The target, a bacterial HotDog ACOT-type domain-containing protein: MEKKIIEPKSVYSTRLVKSEDLNHHGTLFAGRTAEWFVESGFIAAASLLNPKSVVCLKVHGLYFSKPVHPGQILNFISKIVYAGRSSLVSYVHVIKEGEAEPYVSGFITFIHVNENTESTPHNLEITPKTKEDIELFERAKNLKNK

The starting design, a 72-residue minibinder: QETHAELLFGFTRFMIEVAKAKANAAQDAHNGGPPEVEVSLDPNFGADPDEETTLRFLREFARLYRAWRRRQ

Here is the predicted structure of the unmutated complex.
Amino acid sequence: MEKKIIEPKSVYSTRLVKSEDLNHHGTLFAGRTAEWFVESGFIAAASLLNPKSVVCLKVHGLYFSKPVHPGQILNFISKIVYAGRSSLVSYVHVIKEGEAEPYVSGFITFIHVNENTESTPHNLEITPKTKEDIELFERAKNLKNK
Amino acid sequence: QETHAELLFGFTRFMIEVAKAKANAAQDAHNGGPPEVEVSLDPNFGADPDEETTLRFLREFARLYRAWRRRQ
């Protein structure tokens, strides 16, 4: 059957770091960041597939560069950069407002499932056009299958 | 007891809780400094897993999620 051709497209979410988000050092819990990170990646997958047919099965490494303080604003930017037969891979990166360097980045694998929670083809094909998206596509493709 | 949709959102919620716990533990191990965290129940799961591997992982994940949910 004919596949639907998709170019990677960014989706965005924004979070204010509040006092309840802080560890005992007074900086943002890494777990809070991880929660927002996975949610952002899920939103990208749900932009292409029914969210009731999508399961998050792996977060491929989260790399934190520095602590985050209360009152800072985090921008989560995600897009689907690779599609397998039943899988979609989100690339997520997080920018602290006012800074150019990503604070956190990583890949997330989602699986398309049927009503019996069995993997099923999504019938999508990701066609990257920009140099950045081609590089992300290749990085995602080279994530290990063991 | 639970609908298909409730189960699938539960999987995502459970993965989020696992990711939170691992990220916080890694942060603590680095004395609050930047950690590197990989979050997966099966580290062999890549970008395009075969169907048998995916099905086995989904079954194992459902089992772990239900056990986790009962302890909440």

The site spans a target helix bearing E35 and V38, strand residues from V55 to F64, and loops around R85 and T117. The binder meets it with two helices, a connecting loop and a short strand that pairs with the target's backbone. All structures and binding changes here are computed predictions, not measurements. Each step mutates the incumbent, the best binder so far.

## Step 1: position 36

Introduced into the binder, E to Y at position 36 conserves predicted affinity, so the incumbent stays. This strand residue trades packing against target Y63 for L62, apparently an even exchange.

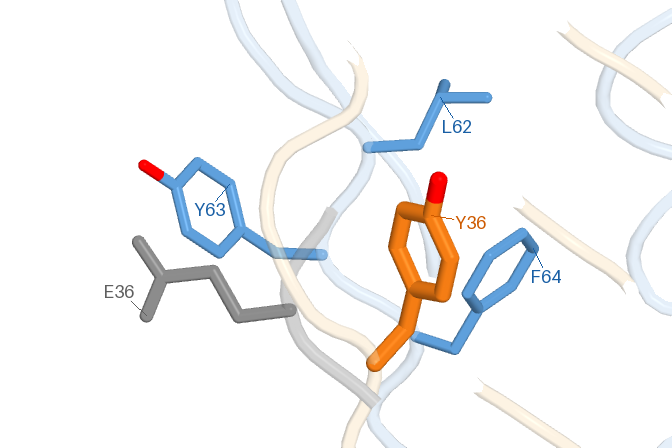
E to Y at position 36, with the old side chain gray, the new one orange, and target L62, Y63 and F64 blue. Dashes in these pictures mark polar contacts in a single prediction; some don't hold up in repeat predictions, and the text doesn't count them.

## Step 2: positions 35 and 61

With P to F at position 35 and F to L at position 61, the complex is predicted to be tighter, and both mutations are kept. Binder F35 retains the backbone hydrogen bond to target F64 and extends its packing to A30. In the second helix, L61 only grazes target V55, where phenylalanine rested on L57. The added nonpolar contact on the strand may help, but either mutation could be responsible.

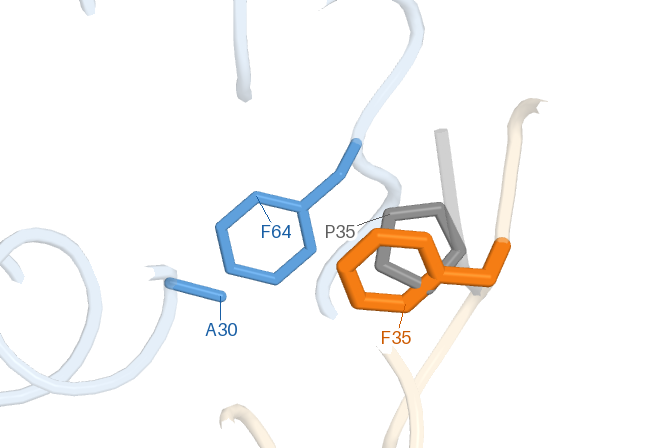
P to F at position 35, beside target A30 and F64.

## Step 3: positions 34 and 48

P to V at position 34 and D to L at position 48 yield a far looser binder in the prediction, and are dropped. Binder V34 keeps proline's contacts, but L48 loses target G84 and the hydrogen bond to the R85 backbone. The binder shifts, and its loop gives up backbone bonds to target K58. The loop may need a polar anchor that leucine cannot supply.

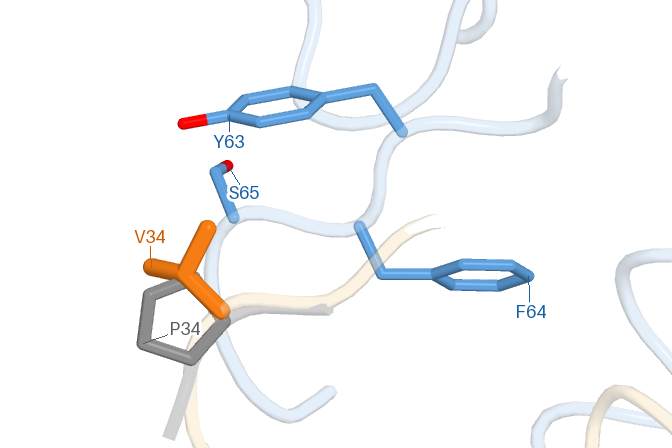
P to V at position 34, near target Y63, F64 and S65.

## Step 4: positions 16 and 35

Owing to I to L at position 16 and F to Q at position 35, the modelled interaction is undermined, and the incumbent stands. In the first helix, L16 keeps target E35 and V38 and adds E39. Binder Q35 preserves the backbone pairing but no longer packs against target A30 or F64, making the missing ring the likelier cause.

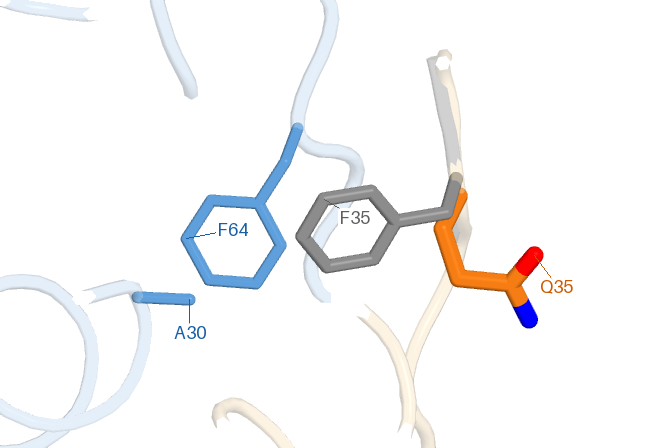
F to Q at position 35, with target A30 and F64.

## Step 5: positions 27 and 58

Once Q to Y at position 27 and L to Y at position 58 are made, the binder is expected to grip more loosely, so neither is kept. Binder Y27 exchanges glutamine's hydrogen bonds to target N23 and the L28 and A30 backbone for a bond to T27. In the second helix, Y58 reaches more of the target, including I111 and T117. Either the lost amide network or the extra bulk could explain the decline.

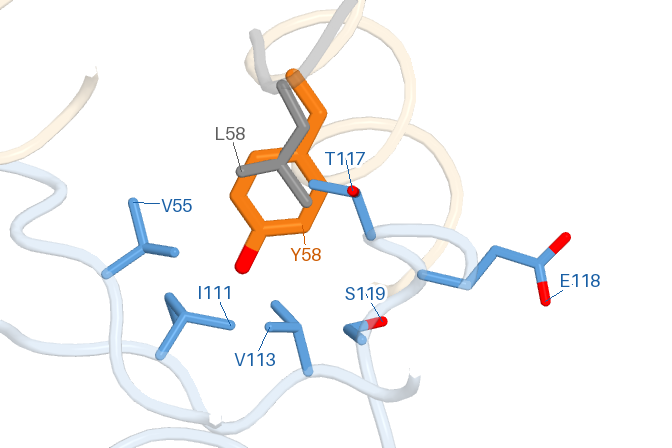
L to Y at position 58, among target V55, I111, V113 and T117 to S119.

## Step 6: positions 8 and 55

The variant with L to V at position 8 and L to N at position 55 has higher predicted affinity and becomes the incumbent. In the first helix, the smaller V8 keeps target V55 and trades S53 and V113 for K52, while nearby binder H4 gains hydrogen bonds to target K52 and T117. In the second, N55 stays against target E118 and bonds to the S119 backbone, which leucine's side chain cannot do. Either mutation could supply the gain.

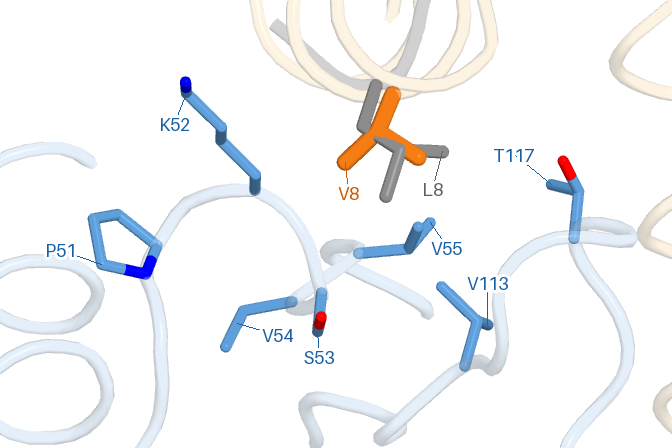
L to V at position 8, facing target P51 to V55, V113 and T117.

## Step 7: positions 39 and 57

Introduced together, V to Q at position 39 and F to A at position 57 conserve predicted affinity and are not adopted. Binder Q39 holds target V59 as valine does, partly through the backbone. Binder A57 nearly loses contact with target L57, but binder M15 gains packing there, perhaps compensating.

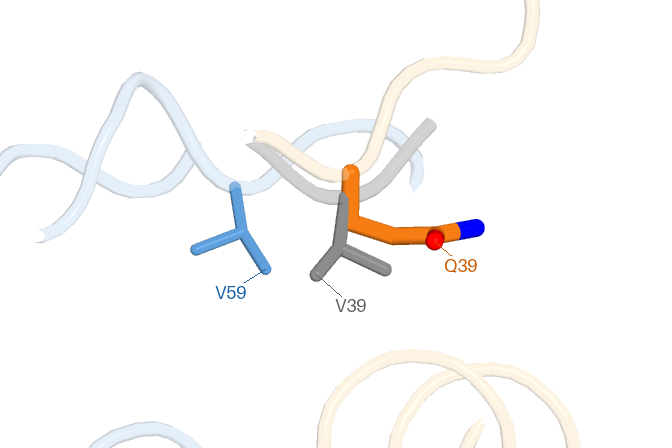
V to Q at position 39, alongside target V59.

## Step 8: positions 4 and 16

With H to Q at position 4 and I to K at position 16, the modelled complex is about as tight as before, and the incumbent remains. Binder Q4 keeps hydrogen bonds to target N114 and T117 but loses that to K52. Binder K16 leaves target E35, still touches V38 and forms a salt bridge with E39, without evident net benefit.

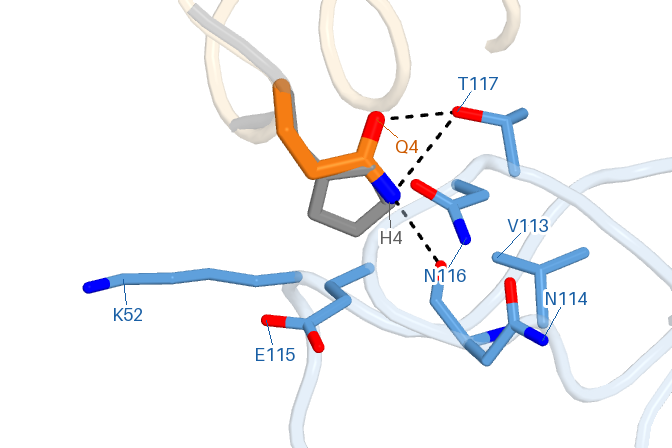
H to Q at position 4, near target K52 and V113 to T117.

## Step 9: position 57

F to L at position 57, applied alone, yields a binder predicted to be tighter, and is carried forward. Both side chains pack against the target's own L57. With leucine, binder M15 also engages target C56 and L57, and binder F45 reaches target T109, although binder E38 loses its salt bridge to target K58. A smaller residue may let its neighbours settle. Alanine in step 7 also admits M15, but may surrender too much contact of its own.

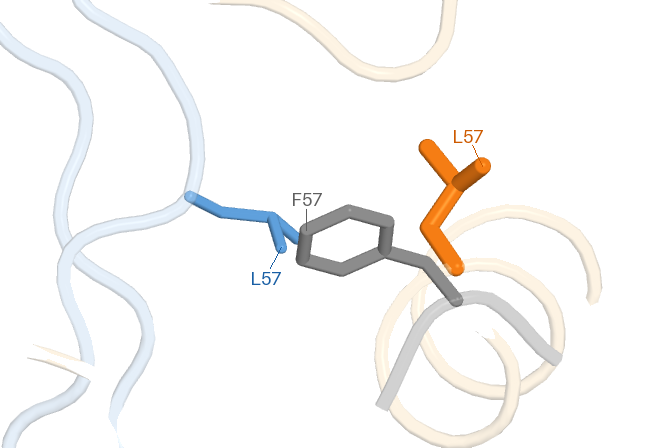
F to L at binder position 57, against target L57.

## Step 10: positions 11 and 15

Owing to F to D at position 11 and M to V at position 15, the predicted interaction is severely undermined, and both are rejected. The variant cannot be placed reliably on the target. In the incumbent's first helix, F11 covers target V55 and T117, and M15 covers target C56 and L57. Adding a charge and shortening a side chain plausibly disrupts this largely nonpolar patch.

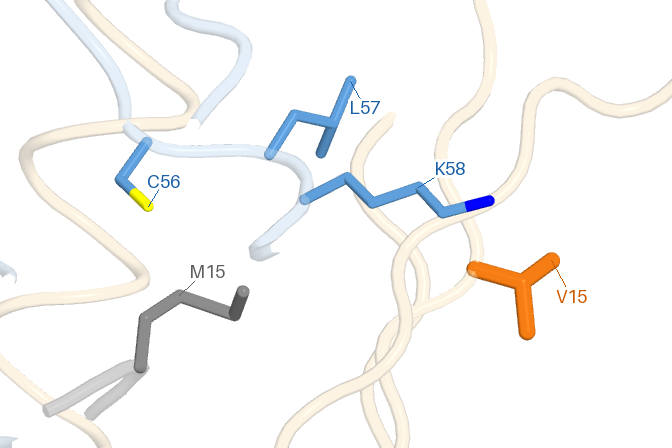
M to V at position 15, laid onto the incumbent's pose, with target C56, L57 and K58.

## Step 11: position 4

Once H to Q at position 4 is made alone, the binder is expected to grip about as tightly as the incumbent, which stays. The amide preserves bonds to target N114 and T117, so histidine's bond to the K52 backbone seems dispensable.

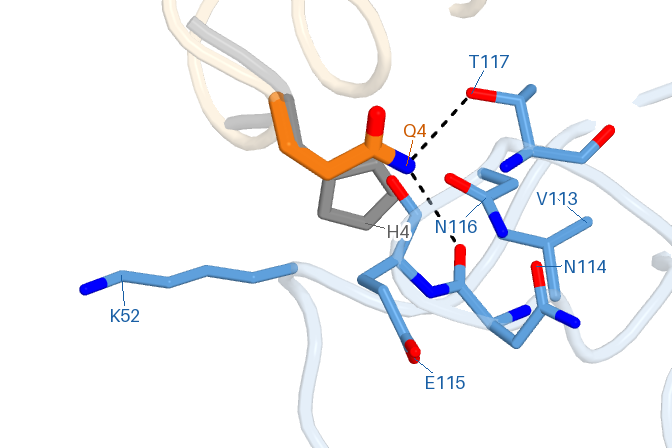
H to Q at position 4, with target K52 and V113 to T117.

## Step 12: positions 4 and 51

The variant with H to R at position 4 and E to Q at position 51 has similar predicted affinity and is set aside. Binder R4 loses target T117 but adds bonds to S53 and the V113 backbone. In the second helix, Q51 replaces the salt bridge to target R85 with a hydrogen bond, suggesting that charge is optional here.

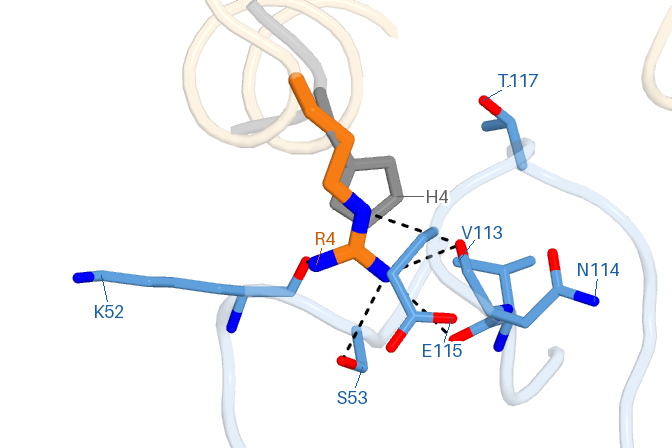
H to R at position 4, among target K52, S53, V113 to E115 and T117.

## Step 13: positions 11 and 44

Introduced into the binder, F to H at position 11 and N to Q at position 44 greatly compromise predicted affinity and are discarded. No dependable arrangement of the complex emerges, so new contacts cannot be read. The incumbent's loop residue N44 touches target K146, while its F11 covers target V55. As in step 10, a more polar residue at 11 is the suspect, though neither step isolates it.

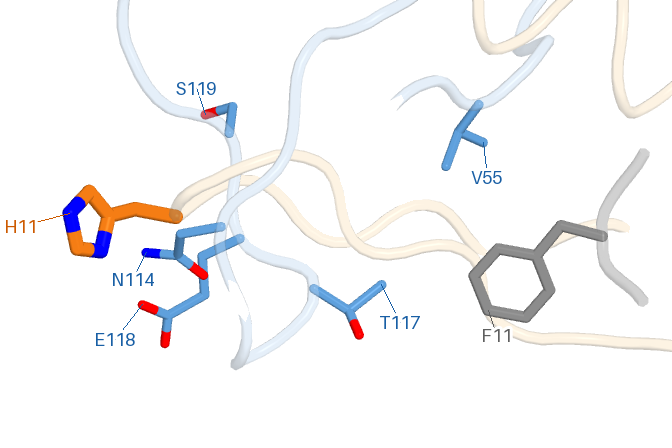
F to H at position 11, laid onto the incumbent's pose, with target V55, N114 and T117 to S119.

## Step 14: positions 4 and 21

With H to Q at position 4 and A to E at position 21, the complex is computed to be about equally tight, leaving the incumbent in place. Binder Q4 behaves as before, and position 21 in the first helix makes no lasting target contact with either side chain.

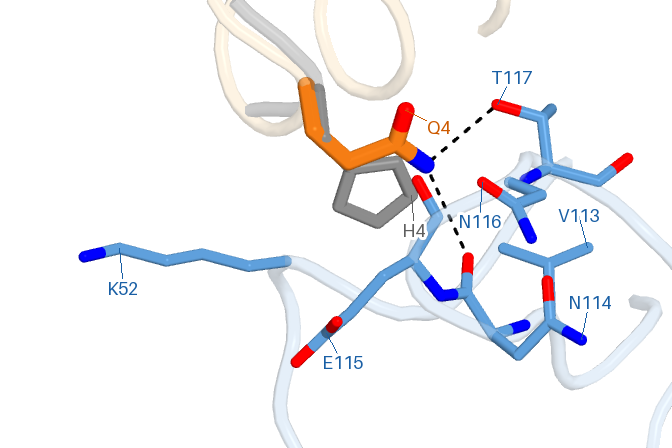
H to Q at position 4, beside target K52 and V113 to T117.

## Step 15: positions 16 and 19

I to Q at position 16 and A to E at position 19 yield a binder predicted to be looser, and are dropped. Binder Q16 keeps target V38 but swaps packing against E35 for a bond to its backbone. Binder E19 presses on target A34, which alanine only brushes. Lost hydrophobicity or a carboxylate beside this acidic target helix may be costly; lysine's apparent tolerance at 16 points toward the latter.

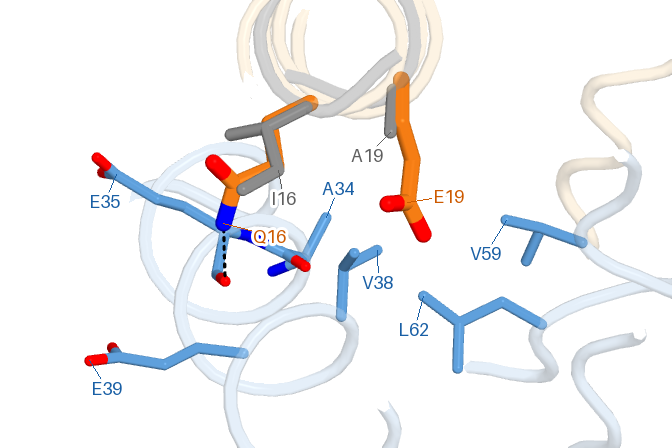
I to Q at position 16 and A to E at position 19, with target A34, E35, V38, E39, V59 and L62.

## Step 16: positions 51 and 54

After E to D at position 51 and T to V at position 54, the modelled interaction is undisturbed, and the incumbent holds. Binder D51 keeps the salt bridge to target R85 and adds a bond to S119. Binder V54, shaped like threonine, still packs against target I111 and S119, though binder L58 loses some contacts.

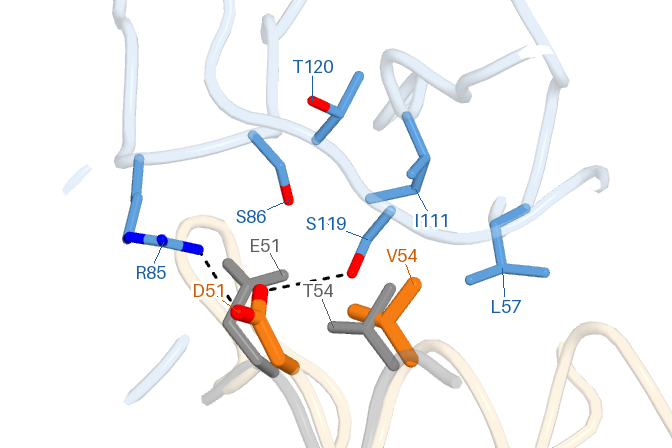
E to D at position 51 and T to V at position 54, near target R85, I111 and S119.

## Step 17: position 48

Once D to N at position 48 is made, the expected grip matches that of the incumbent, which is retained. Binder N48 keeps target G84 and the bond to the R85 backbone, and adds Y82. Read with step 3, this suggests that hydrogen bonding matters more here than charge.

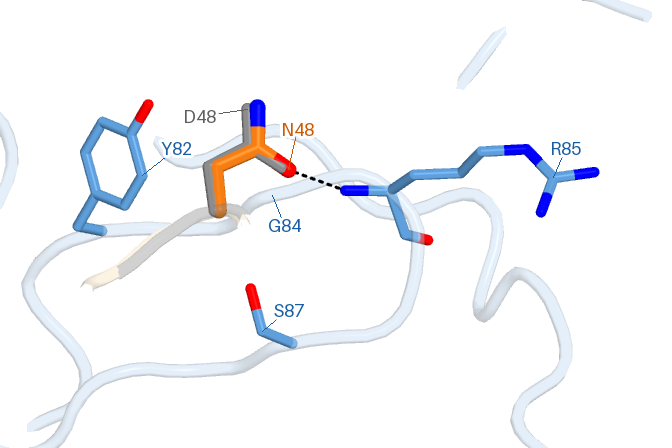
D to N at position 48, with target Y82, G84, R85 and S87.

## Step 18: positions 49 and 54

The variant with P to D at position 49 and T to V at position 54 has similar predicted affinity and is not adopted. In the binder's loop, where proline makes little contact, D49 forms a salt bridge with target K144. Binder V54 keeps target I111 but loses S119, and binder H4 sheds hydrogen bonds, so gains and losses may cancel.

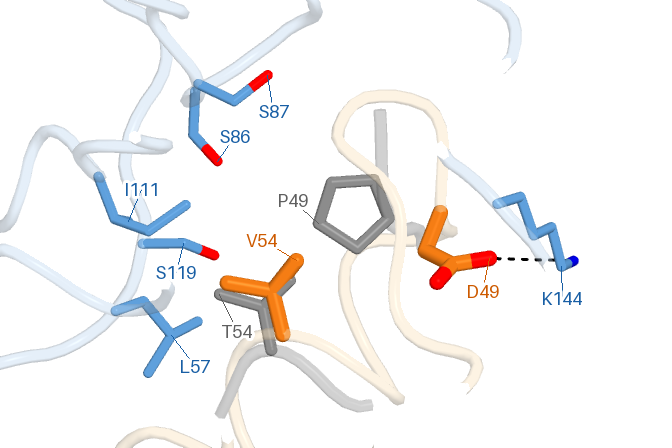
P to D at position 49 and T to V at position 54, near target S87, I111, S119 and K144.

## Step 19: position 36

Introduced into the binder, E to K at position 36 conserves predicted affinity, and the incumbent stays. Lysine lies against target G61 and Y63 as glutamate does. Taken with step 1, this implies little side-chain preference here.

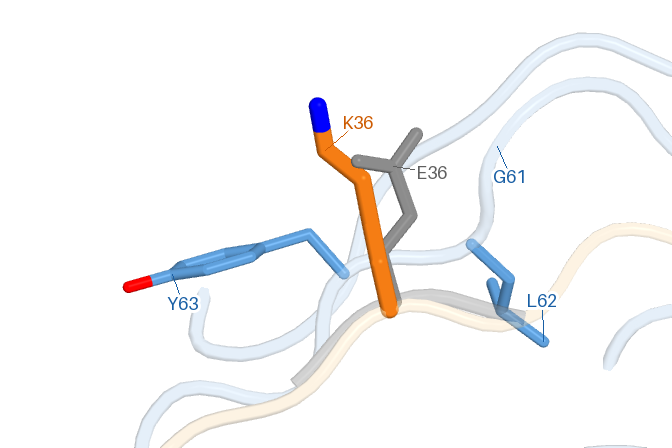
E to K at position 36, beside target G61, L62 and Y63.

## The resulting design

The best design, from step 9, is predicted to bind far better than the start. It carries L to V at position 8, P to F at 35, L to N at 55, and F to L at both 57 and 61.

Its sequence: QETHAELVFGFTRFMIEVAKAKANAAQDAHNGGPFEVEVSLDPNFGADPDEETTNRLLRELARLYRAWRRRQ

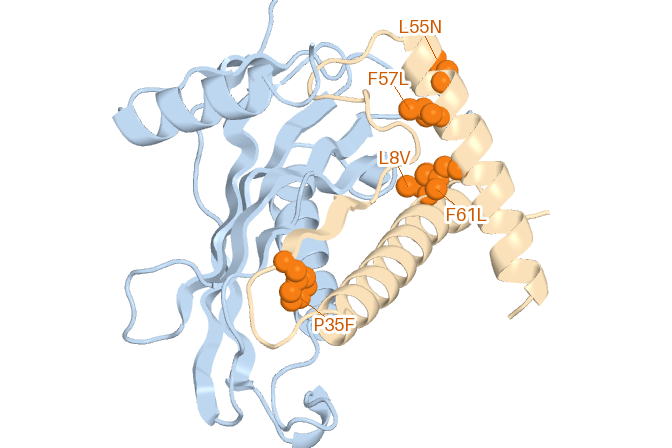
The final complex, with the target pale blue, the binder pale orange and side chains that differ from the start as orange spheres.

The predictions favor nonpolar cover for target V55 to L57, supplied by binder V8, F11, M15, F45, L57 and L58. Fit seems to count for more than size, and leucine at binder position 57 is the only gain traced to a single mutation. They also favor a backbone-paired strand with phenylalanine at 35, against target A30 and F64. Around this core, the favored binder offers hydrogen-bonding side chains to the target backbone at 4, 27, 48 and 55. Binder positions 21 and 36 are permissive, 4, 48 and 51 accept the polar substitutes tried, and extra salt bridges bring no evident gain.

The cautions all rest on paired mutations. The predictions disfavor a polar residue at binder position 11, a shorter one at 15, an acid at 19, tyrosines at 27 and 58, loss of the ring at 35, and a nonpolar side chain at 48.